Computed effects of VH and VL edits on an antibody Fv against a DUF2513 domain-containing protein

The target was a DUF2513 domain-containing protein from Ligilactobacillus.

Target sequence: MKLNWDCFYNVLQTIEQHSTTTSNLPFSIFGDLQKEYGKDQVEYCLHQAYEADLLIGDDPFDAQGNFISTSDLSLKGHQFLADQDHNKE
Starting VH and VL sequences: VH: EVQLVESGGGLVQPGGSLRLSCAASGFNFRFSSIHWVRQAPGKGLEWVARILLFVDATRYADSVKGRFTISADTSKNTAYLQMNSLRAEDTAVYYCARRELFGDDTIDTLDYWGQGTLVTVSS VL: DIQMTQSPSSLSASVGDRVTITCRASQDVRSYRYDTLAWYQQKPGKAPKLLIYWKDTLESGVPSRFSGSGSGTDFTLTISSLQPEDFATYYCQQYRNHRYTFGQGTKVEIK

Modelled complex:
Amino acid sequence: MKLNWDCFYNVLQTIEQHSTTTSNLPFSIFGDLQKEYGKDQVEYCLHQAYEADLLIGDDPFDAQGNFISTSDLSLKGHQFLADQDHNKE
Amino acid sequence: EVQLVESGGGLVQPGGSLRLSCAASGFNFRFSSIHWVRQAPGKGLEWVARILLFVDATRYADSVKGRFTISADTSKNTAYLQMNSLRAEDTAVYYCARRELFGDDTIDTLDYWGQGTLVTVSS
Amino acid sequence: DIQMTQSPSSLSASVGDRVTITCRASQDVRSYRYDTLAWYQQKPGKAPKLLIYWKDTLESGVPSRFSGSGSGTDFTLTISSLQPEDFATYYCQQYRNHRYTFGQGTKVEIK
């Protein structure tokens, strides 16, 4: 599956907007993104965000592709979003 | 067209240091990862390190962790491998290779490779 | 790390033969929904060339005589009709979770 940049950016933004003092965000936080990009693209973006060290927890998916949970952004994840916001300005 | 050109190889004594460069052109450097893969004379391929250029995220093989540092300068479209505390077993041809991460033609592994640069660690 | 073991280490075959190379991983190479396995060809004095990724997806410009198969831990590269230009060493590679490992290589000699 090919990685969509806009979906990838919006997945990270959505995690940031829903972050709390606890990890383990449900997949339902991506509801609007699933409607726009489809479930498979959102899941792939989330998995690739993990592989890019942008999340603090474990892989959101098991080896069969079943969602487990997603964690909060890592420092690199926060820096990535901050850098993209500056580029937009 | 995609090009990757390695440089900086040479002869170095054990315990010494060397810095390799990988000059890239023909693709969106920031939206790629750059990998170093080495091949000792007469031996197979060994992955060494990679950097995700859009976030500066790095990973290393256990055999080089703590001694090698991968980095990049996106303004020069160039990746680097700083090799410290070199040992005889680090003798190899060092290739840089890319994986495109974003876009319509993304490939999920190393699709373009440079020609390699030889590093010899010998007394 | 996931260990990759290729078999055989070398083989000799005639032009036109069907050639099969196997690759076994010490653990499952699936990530998300994909078998994160690739095959590379390397000719003497040259850089490796990607042939196949995601187990069975042929890279652009690679002849259709090359194919990949397998699942989980056991994978196969097949050359359906060996050509003189296929004399090379072949490597499998897993790329699960950004920790890449290569098989030790299989040298194919045309005789």

All structures and effects reported here were computed by a prediction model, and no experiment has confirmed them. Residues are numbered sequentially along each chain shown, not by an antibody numbering scheme.

1. The first candidate carried a single edit in CDR-H2, VH Arg59 to Tyr, and it scored below the parent sequence, here the starting design. In the parent, VH Arg59 formed a salt bridge with target Asp53. The model did not place Tyr59 with confidence, so its new contacts cannot be read. The likely reason is charge: tyrosine is neutral and cannot pair with the aspartate as arginine did. The parent sequence was unchanged.

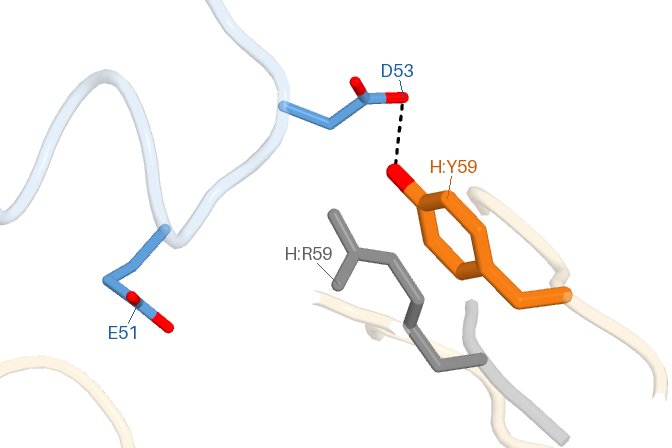
VH Arg59 to Tyr, with the old side chain in gray, the new one in orange and target residues Glu51 and Asp53 in blue. Only one of the repeated predictions is pictured each time, with dashes for its possible hydrogen bonds; the description keeps to bonds found in a majority of the models.

2. Two neighboring CDR-L1 edits, VL Tyr32 to Leu and VL Arg33 to Asn, were combined, and together they were predicted to destabilize the complex strongly. VL Tyr32 had packed against target Glu43, Tyr44, His47, Phe61 and Gly65, with hydrogen bonds to Glu43 and, backbone to backbone, to Gly65. VL Arg33 had formed salt bridges with target Asp40 and Glu43. Neither replacement was positioned confidently. The pair removed both an aromatic ring and a positive charge, which probably contributed, but the share of each edit is unknown. The parent sequence stayed the same.

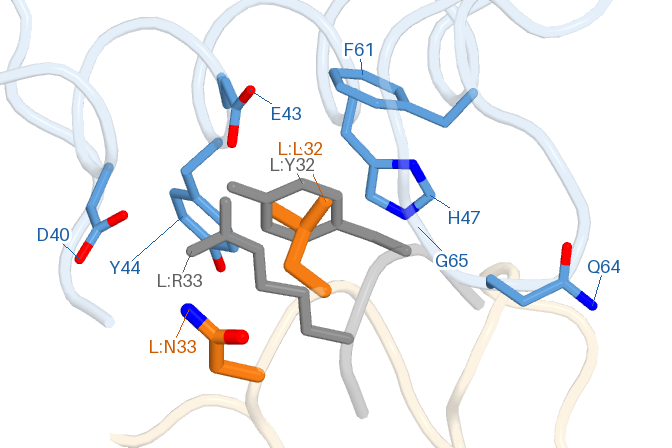
VL Tyr32 to Leu and VL Arg33 to Asn, with target residues including Asp40, Glu43, Tyr44, His47 and Phe61.

3. VH Gly103 to Gln, in CDR-H3, was tested with VL Tyr95 to Lys, in CDR-L3, and the candidate scored above the parent sequence. VH Gly103 had made only slight contact with target Lys2 and Leu3, and Gln103 did little more at Lys2. VL Tyr95 had no lasting contact, whereas Lys95 formed a salt bridge with target Glu51. Elsewhere, VH Arg50 gained a salt bridge with Asp53, while VH Phe54 and Phe102 lost their packing on Phe8 and VH Asp108 lost its hydrogen bond to Tyr44. The new opposite-charge pair at Glu51 may explain part of the gain, although the edits were not separated. Both entered the parent sequence.

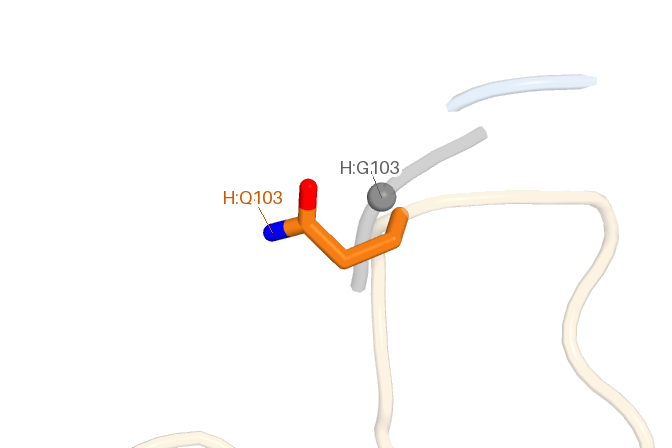
VH Gly103 to Gln, with the old binder laid onto the new pose; no target residue is close enough to be drawn.

4. For the candidate combining VH Arg30 to Gln, in CDR-H1, with VL Tyr32 to Pro, the predicted effect was strongly negative. VH Arg30 had no lasting target contact in the parent. VL Tyr32 packed on target Glu43, Tyr44, His47 and Phe61, its side chain hydrogen-bonded to the backbone of Tyr44, and its backbone bonded to that of Gly65. No reliable placement was obtained for either new residue. Proline lacks the aromatic ring and the hydroxyl, a plausible cause, but this pair alone could not assign the loss. Neither edit was kept.

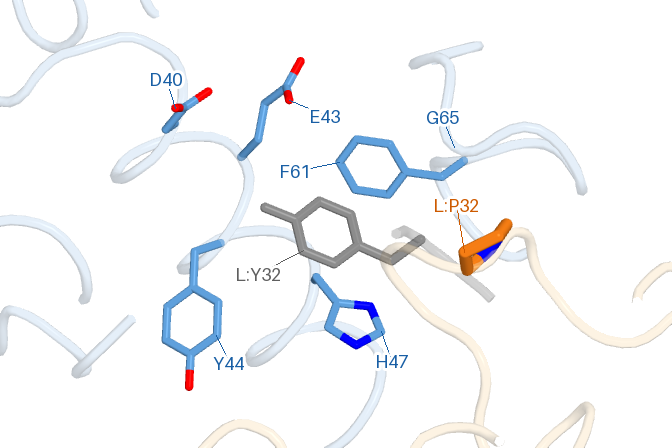
VL Tyr32 to Pro, with the variant laid onto the earlier design's pose and target residues including Glu43, Tyr44, His47 and Phe61.

5. VL Arg30 to Tyr, a lone edit in CDR-L1, was predicted to stabilize the complex. VL Arg30 had packed on target Ala63 and Gln64; Tyr30 covered both and reached Gly65 as well. Two contacts disappeared elsewhere: the packing of VH Asp105 on Met1 and the backbone hydrogen bond between VL Tyr32 and Gly65. An aromatic side chain probably suits this uncharged stretch of the target better than a charged one. Tyr30 joined the parent sequence.

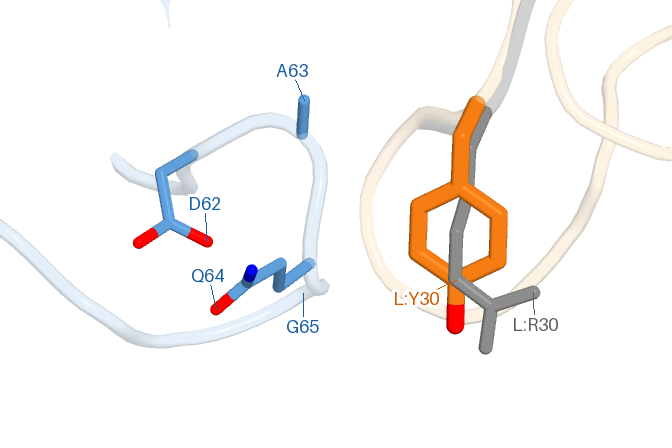
VL Arg30 to Tyr, with target residues Asp62, Ala63, Gln64 and Gly65.

6. VL Tyr32 to Pro was then tried alone, and the candidate scored far below the parent sequence. Before the edit, VL Tyr32 packed on target Glu43, Tyr44, His47 and Phe61 and hydrogen-bonded through its side chain to the backbone of Tyr44. Pro32 could not be placed confidently. This isolates the proline as sufficient for a large predicted loss, without any change at VH position 30. Its small, non-aromatic side chain probably cannot replace the packing of tyrosine. The parent sequence kept Tyr32.

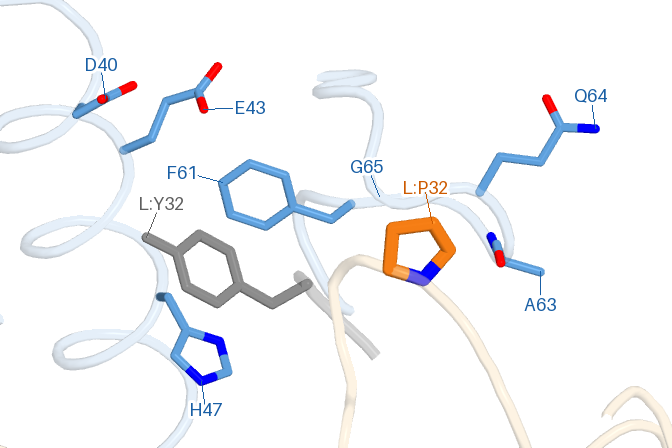
VL Tyr32 to Pro, with the variant laid onto the earlier design's pose and target residues including Asp40, Glu43, His47 and Phe61.

7. VH Phe31 to Leu, in CDR-H1, and VH Leu52 to Tyr, in CDR-H2, were introduced together, with a positive predicted effect. At position 31, leucine kept the packing on target Trp5 that phenylalanine had made. At position 52, leucine had packed on Ala52 alone, while tyrosine packed on both Glu51 and Ala52. The broader reach of the larger Tyr52 may account for the improvement, but no candidate tested the two edits apart. Both were carried forward.

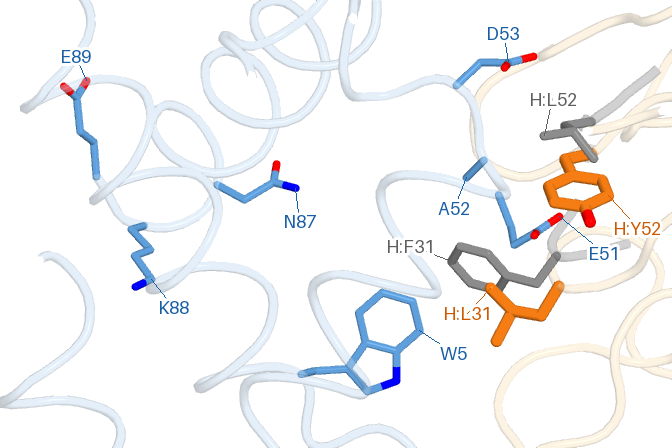
VH Leu52 to Tyr and VH Phe31 to Leu, with target residues including Trp5, Glu51 and Ala52.

8. The pairing of VH Asp105 to Glu, in CDR-H3, with VL Tyr32 to Leu was predicted to destabilize the complex by a large margin. VH Asp105 had hydrogen-bonded through its side chain to the backbone of target Met1 and packed on Tyr44. VL Tyr32 had kept its packing on Glu43, Tyr44, His47 and Phe61 and its hydrogen bond to the backbone of Tyr44. The model gave no trustworthy position for either replacement. Leucine is greasy but not aromatic, which may be why it failed to stand in for tyrosine; the contribution of Glu105 remains unresolved. The parent sequence did not change.

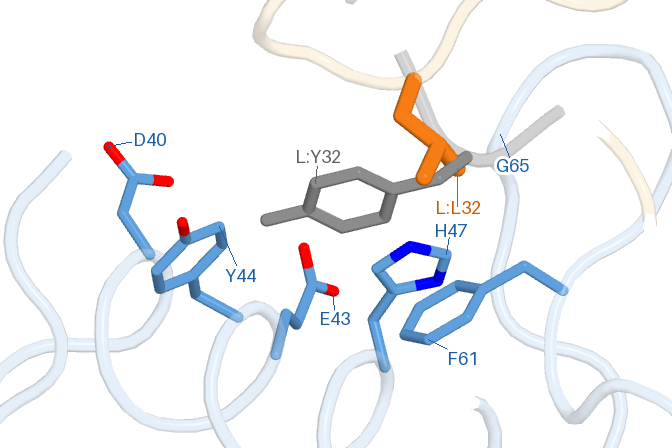
VL Tyr32 to Leu, with target residues including Glu43, Tyr44, His47 and Phe61.

9. With VH Asp108 to Tyr, a single edit in CDR-H3, the candidate scored above the parent sequence. VH Asp108 had sat close to target Glu51, which carries the same negative charge. Tyr108 instead packed on Glu51 and hydrogen-bonded to His47. VH Val55 also gained packing on Phe80, while VL Asn97 and VL His98 each lost a hydrogen bond to Tyr50. Relief of the charge repulsion probably helped. Tyr108 was added to the parent sequence.

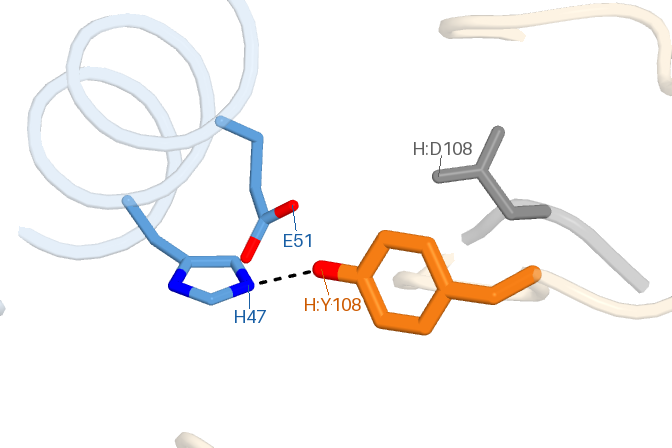
VH Asp108 to Tyr, with target residues His47 and Glu51.

10. VL Arg99 to Pro, in CDR-L3, scored below the parent sequence. Neither arginine nor proline made a lasting contact with the target at this position. Nearby, VL Arg96 gained a salt bridge with target Asp59, but VL His98 lost its packing on Tyr50 and Glu51. Proline restricts the backbone, so it may have disturbed the loop, though the contacts do not settle the matter. Arg99 was retained.

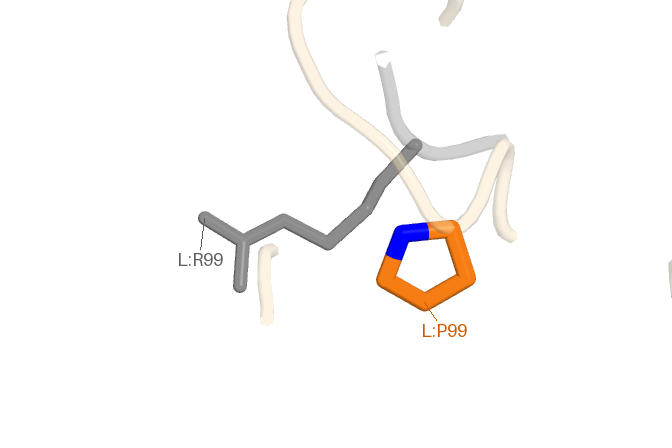
VL Arg99 to Pro; no target residue is close enough to be drawn.

11. VL Tyr32 to Phe left the predicted stability essentially unchanged. Phe32 packed on the same target residues as tyrosine, Glu43, Tyr44, His47 and Phe61, but lost the hydrogen bond to the backbone of Tyr44. VL Arg33 gained one to the backbone of Asp40. The aromatic ring therefore seems to matter more here than the hydroxyl. Tyr32 stayed in the parent sequence.

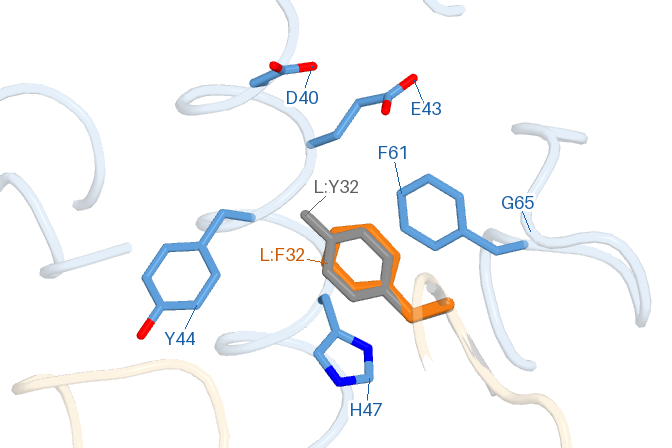
VL Tyr32 to Phe, with target residues including Glu43, Tyr44, His47 and Phe61.

12. When VH Arg30 to His was combined with VL Tyr32 to Phe, the candidate scored level with the parent sequence. VH Arg30 had by now formed a hydrogen bond to target Asn87, and His30 made no lasting contact. Phe32 again preserved the packing of tyrosine without its hydrogen bond. VH Phe54 gained packing on Trp5, and VL Arg33 again bonded to the backbone of Asp40. The bond to Asn87 probably contributes little. Neither edit was adopted.

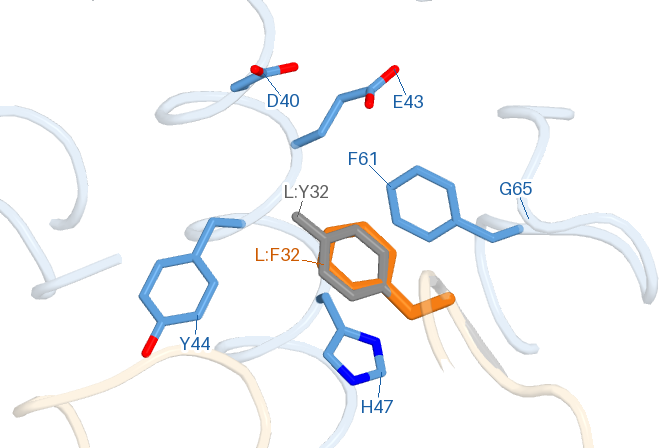
VL Tyr32 to Phe in the paired candidate, with target residues including Glu43, Tyr44, His47 and Phe61.

13. VH Tyr52 to Arg and VH Phe102 to Tyr, in CDR-H2 and CDR-H3, had a negative predicted effect together. Arg52 still packed on target Glu51 and Ala52 and added a hydrogen bond to Gln48. Tyr102 kept the packing on Leu3, Trp5 and Gln48 and the backbone bond to Leu3. Losses appeared elsewhere: the side-chain bonds of VH Arg50 to the backbone of Glu51 and of VH Asp105 to that of Met1. These may explain the lower score, but the contacts at the edited positions do not. The parent sequence was left as it was.

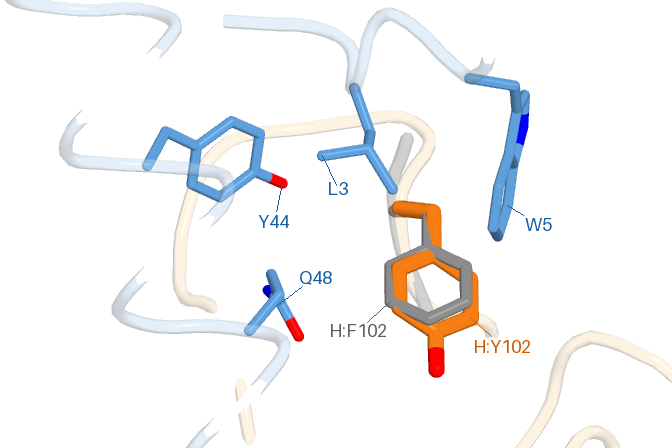
VH Phe102 to Tyr, with target residues Leu3, Trp5, Tyr44 and Gln48.

14. No clear change was predicted for VL Arg33 to Lys. VL Arg33 had packed on target Asp40 and formed a salt bridge with it, whereas Lys33 held no lasting contact. VH Thr106 gained packing on Tyr44. Lysine keeps the positive charge, which may be enough near this acidic residue even without a defined salt bridge. The parent sequence retained Arg33.

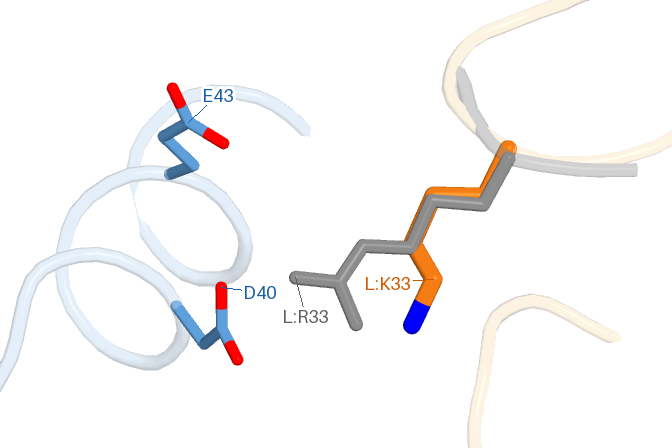
VL Arg33 to Lys, with target residues Asp40 and Glu43.

15. VH Asp104 to Val, in CDR-H3, and VL Tyr30 to Asn were predicted to destabilize the complex when combined. The backbone of VH Asp104 had hydrogen-bonded to target Tyr44, and Val104 touched Tyr44 and Gln48 only lightly. VL Tyr30 had packed on Gln64 and Gly65; Asn30 packed on Ala63 instead and hydrogen-bonded to its backbone. The smaller, non-aromatic asparagine may cover this surface less well, but the loss cannot be divided between the edits. Both were dropped.

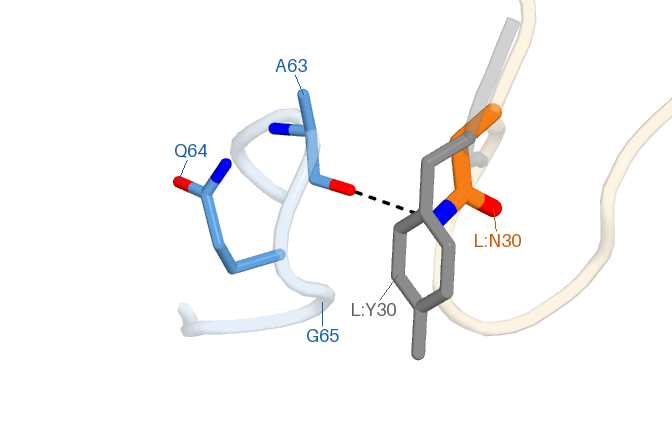
VL Tyr30 to Asn, with target residues Ala63, Gln64 and Gly65.

16. The candidate with VH Tyr52 to Gly and VL Tyr30 to Lys scored below the parent sequence. Gly52 lost the packing on target Glu51 and Ala52, leaving slight contact with Asp53. Lys30 packed on Gln64 and formed a backbone bond with Ala63, but no longer packed on Gly65. VH Leu31 also lost Trp5, and VH Arg50 its bond to the backbone of Glu51. Glycine has no side chain to fill the space of tyrosine, a likely factor, although the edits were not separated. Neither was kept.

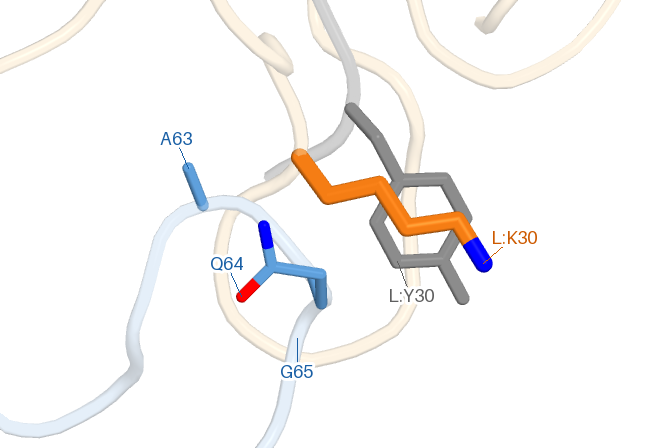
VL Tyr30 to Lys, with target residues Ala63, Gln64 and Gly65.

The best design overall was therefore the ninth candidate, predicted to be far more stable in complex than the starting design. It carried VH Phe31 to Leu, Leu52 to Tyr, Gly103 to Gln and Asp108 to Tyr, and VL Arg30 to Tyr and Tyr95 to Lys.

Final VH and VL sequences: VH: EVQLVESGGGLVQPGGSLRLSCAASGFNFRLSSIHWVRQAPGKGLEWVARIYLFVDATRYADSVKGRFTISADTSKNTAYLQMNSLRAEDTAVYYCARRELFQDDTIYTLDYWGQGTLVTVSS VL: DIQMTQSPSSLSASVGDRVTITCRASQDVYSYRYDTLAWYQQKPGKAPKLLIYWKDTLESGVPSRFSGSGSGTDFTLTISSLQPEDFATYYCQQKRNHRYTFGQGTKVEIK

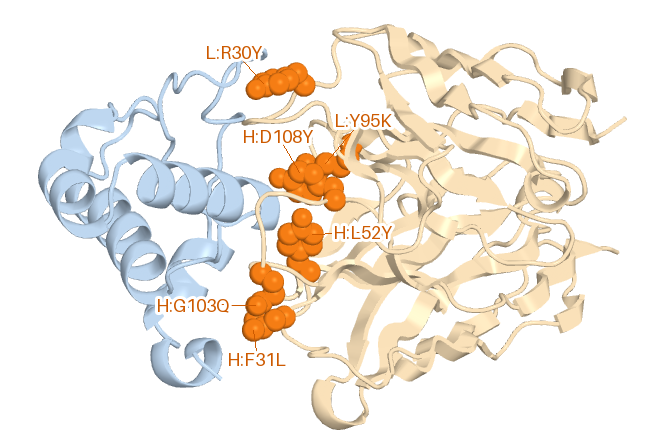
The whole final complex, with the target in pale blue, the binder in pale orange and the side chains that differ from the start as orange spheres.

For this target, the predictions favored an aromatic residue at VL position 32, facing Glu43, Tyr44, His47 and Phe61. Tyrosine and phenylalanine performed alike, proline alone was strongly unfavorable, and leucine appeared only in pairs that scored far lower. Tyrosine was also favored over arginine at VL position 30, beside Gln64 and Gly65; asparagine and lysine scored lower there, but only alongside VH edits. Around the acidic residues, the predictions favored positive or neutral side chains: arginine at VH position 59 facing Asp53, and tyrosine rather than aspartate at VH position 108 near Glu51. Lysine at VL position 95 paired with Glu51, though its benefit was never separated from that of VH Gln103. At VL position 33, arginine and lysine were equivalent, while asparagine was tested only with a damaging partner. Tyrosine at VH position 52 was part of a favorable pair, and arginine and glycine there were part of unfavorable ones, so its value is likely but not isolated. Changes to avoid were proline at VL positions 32 and 99, loss of the positive charge at VH position 59, and an acidic side chain at VH position 108.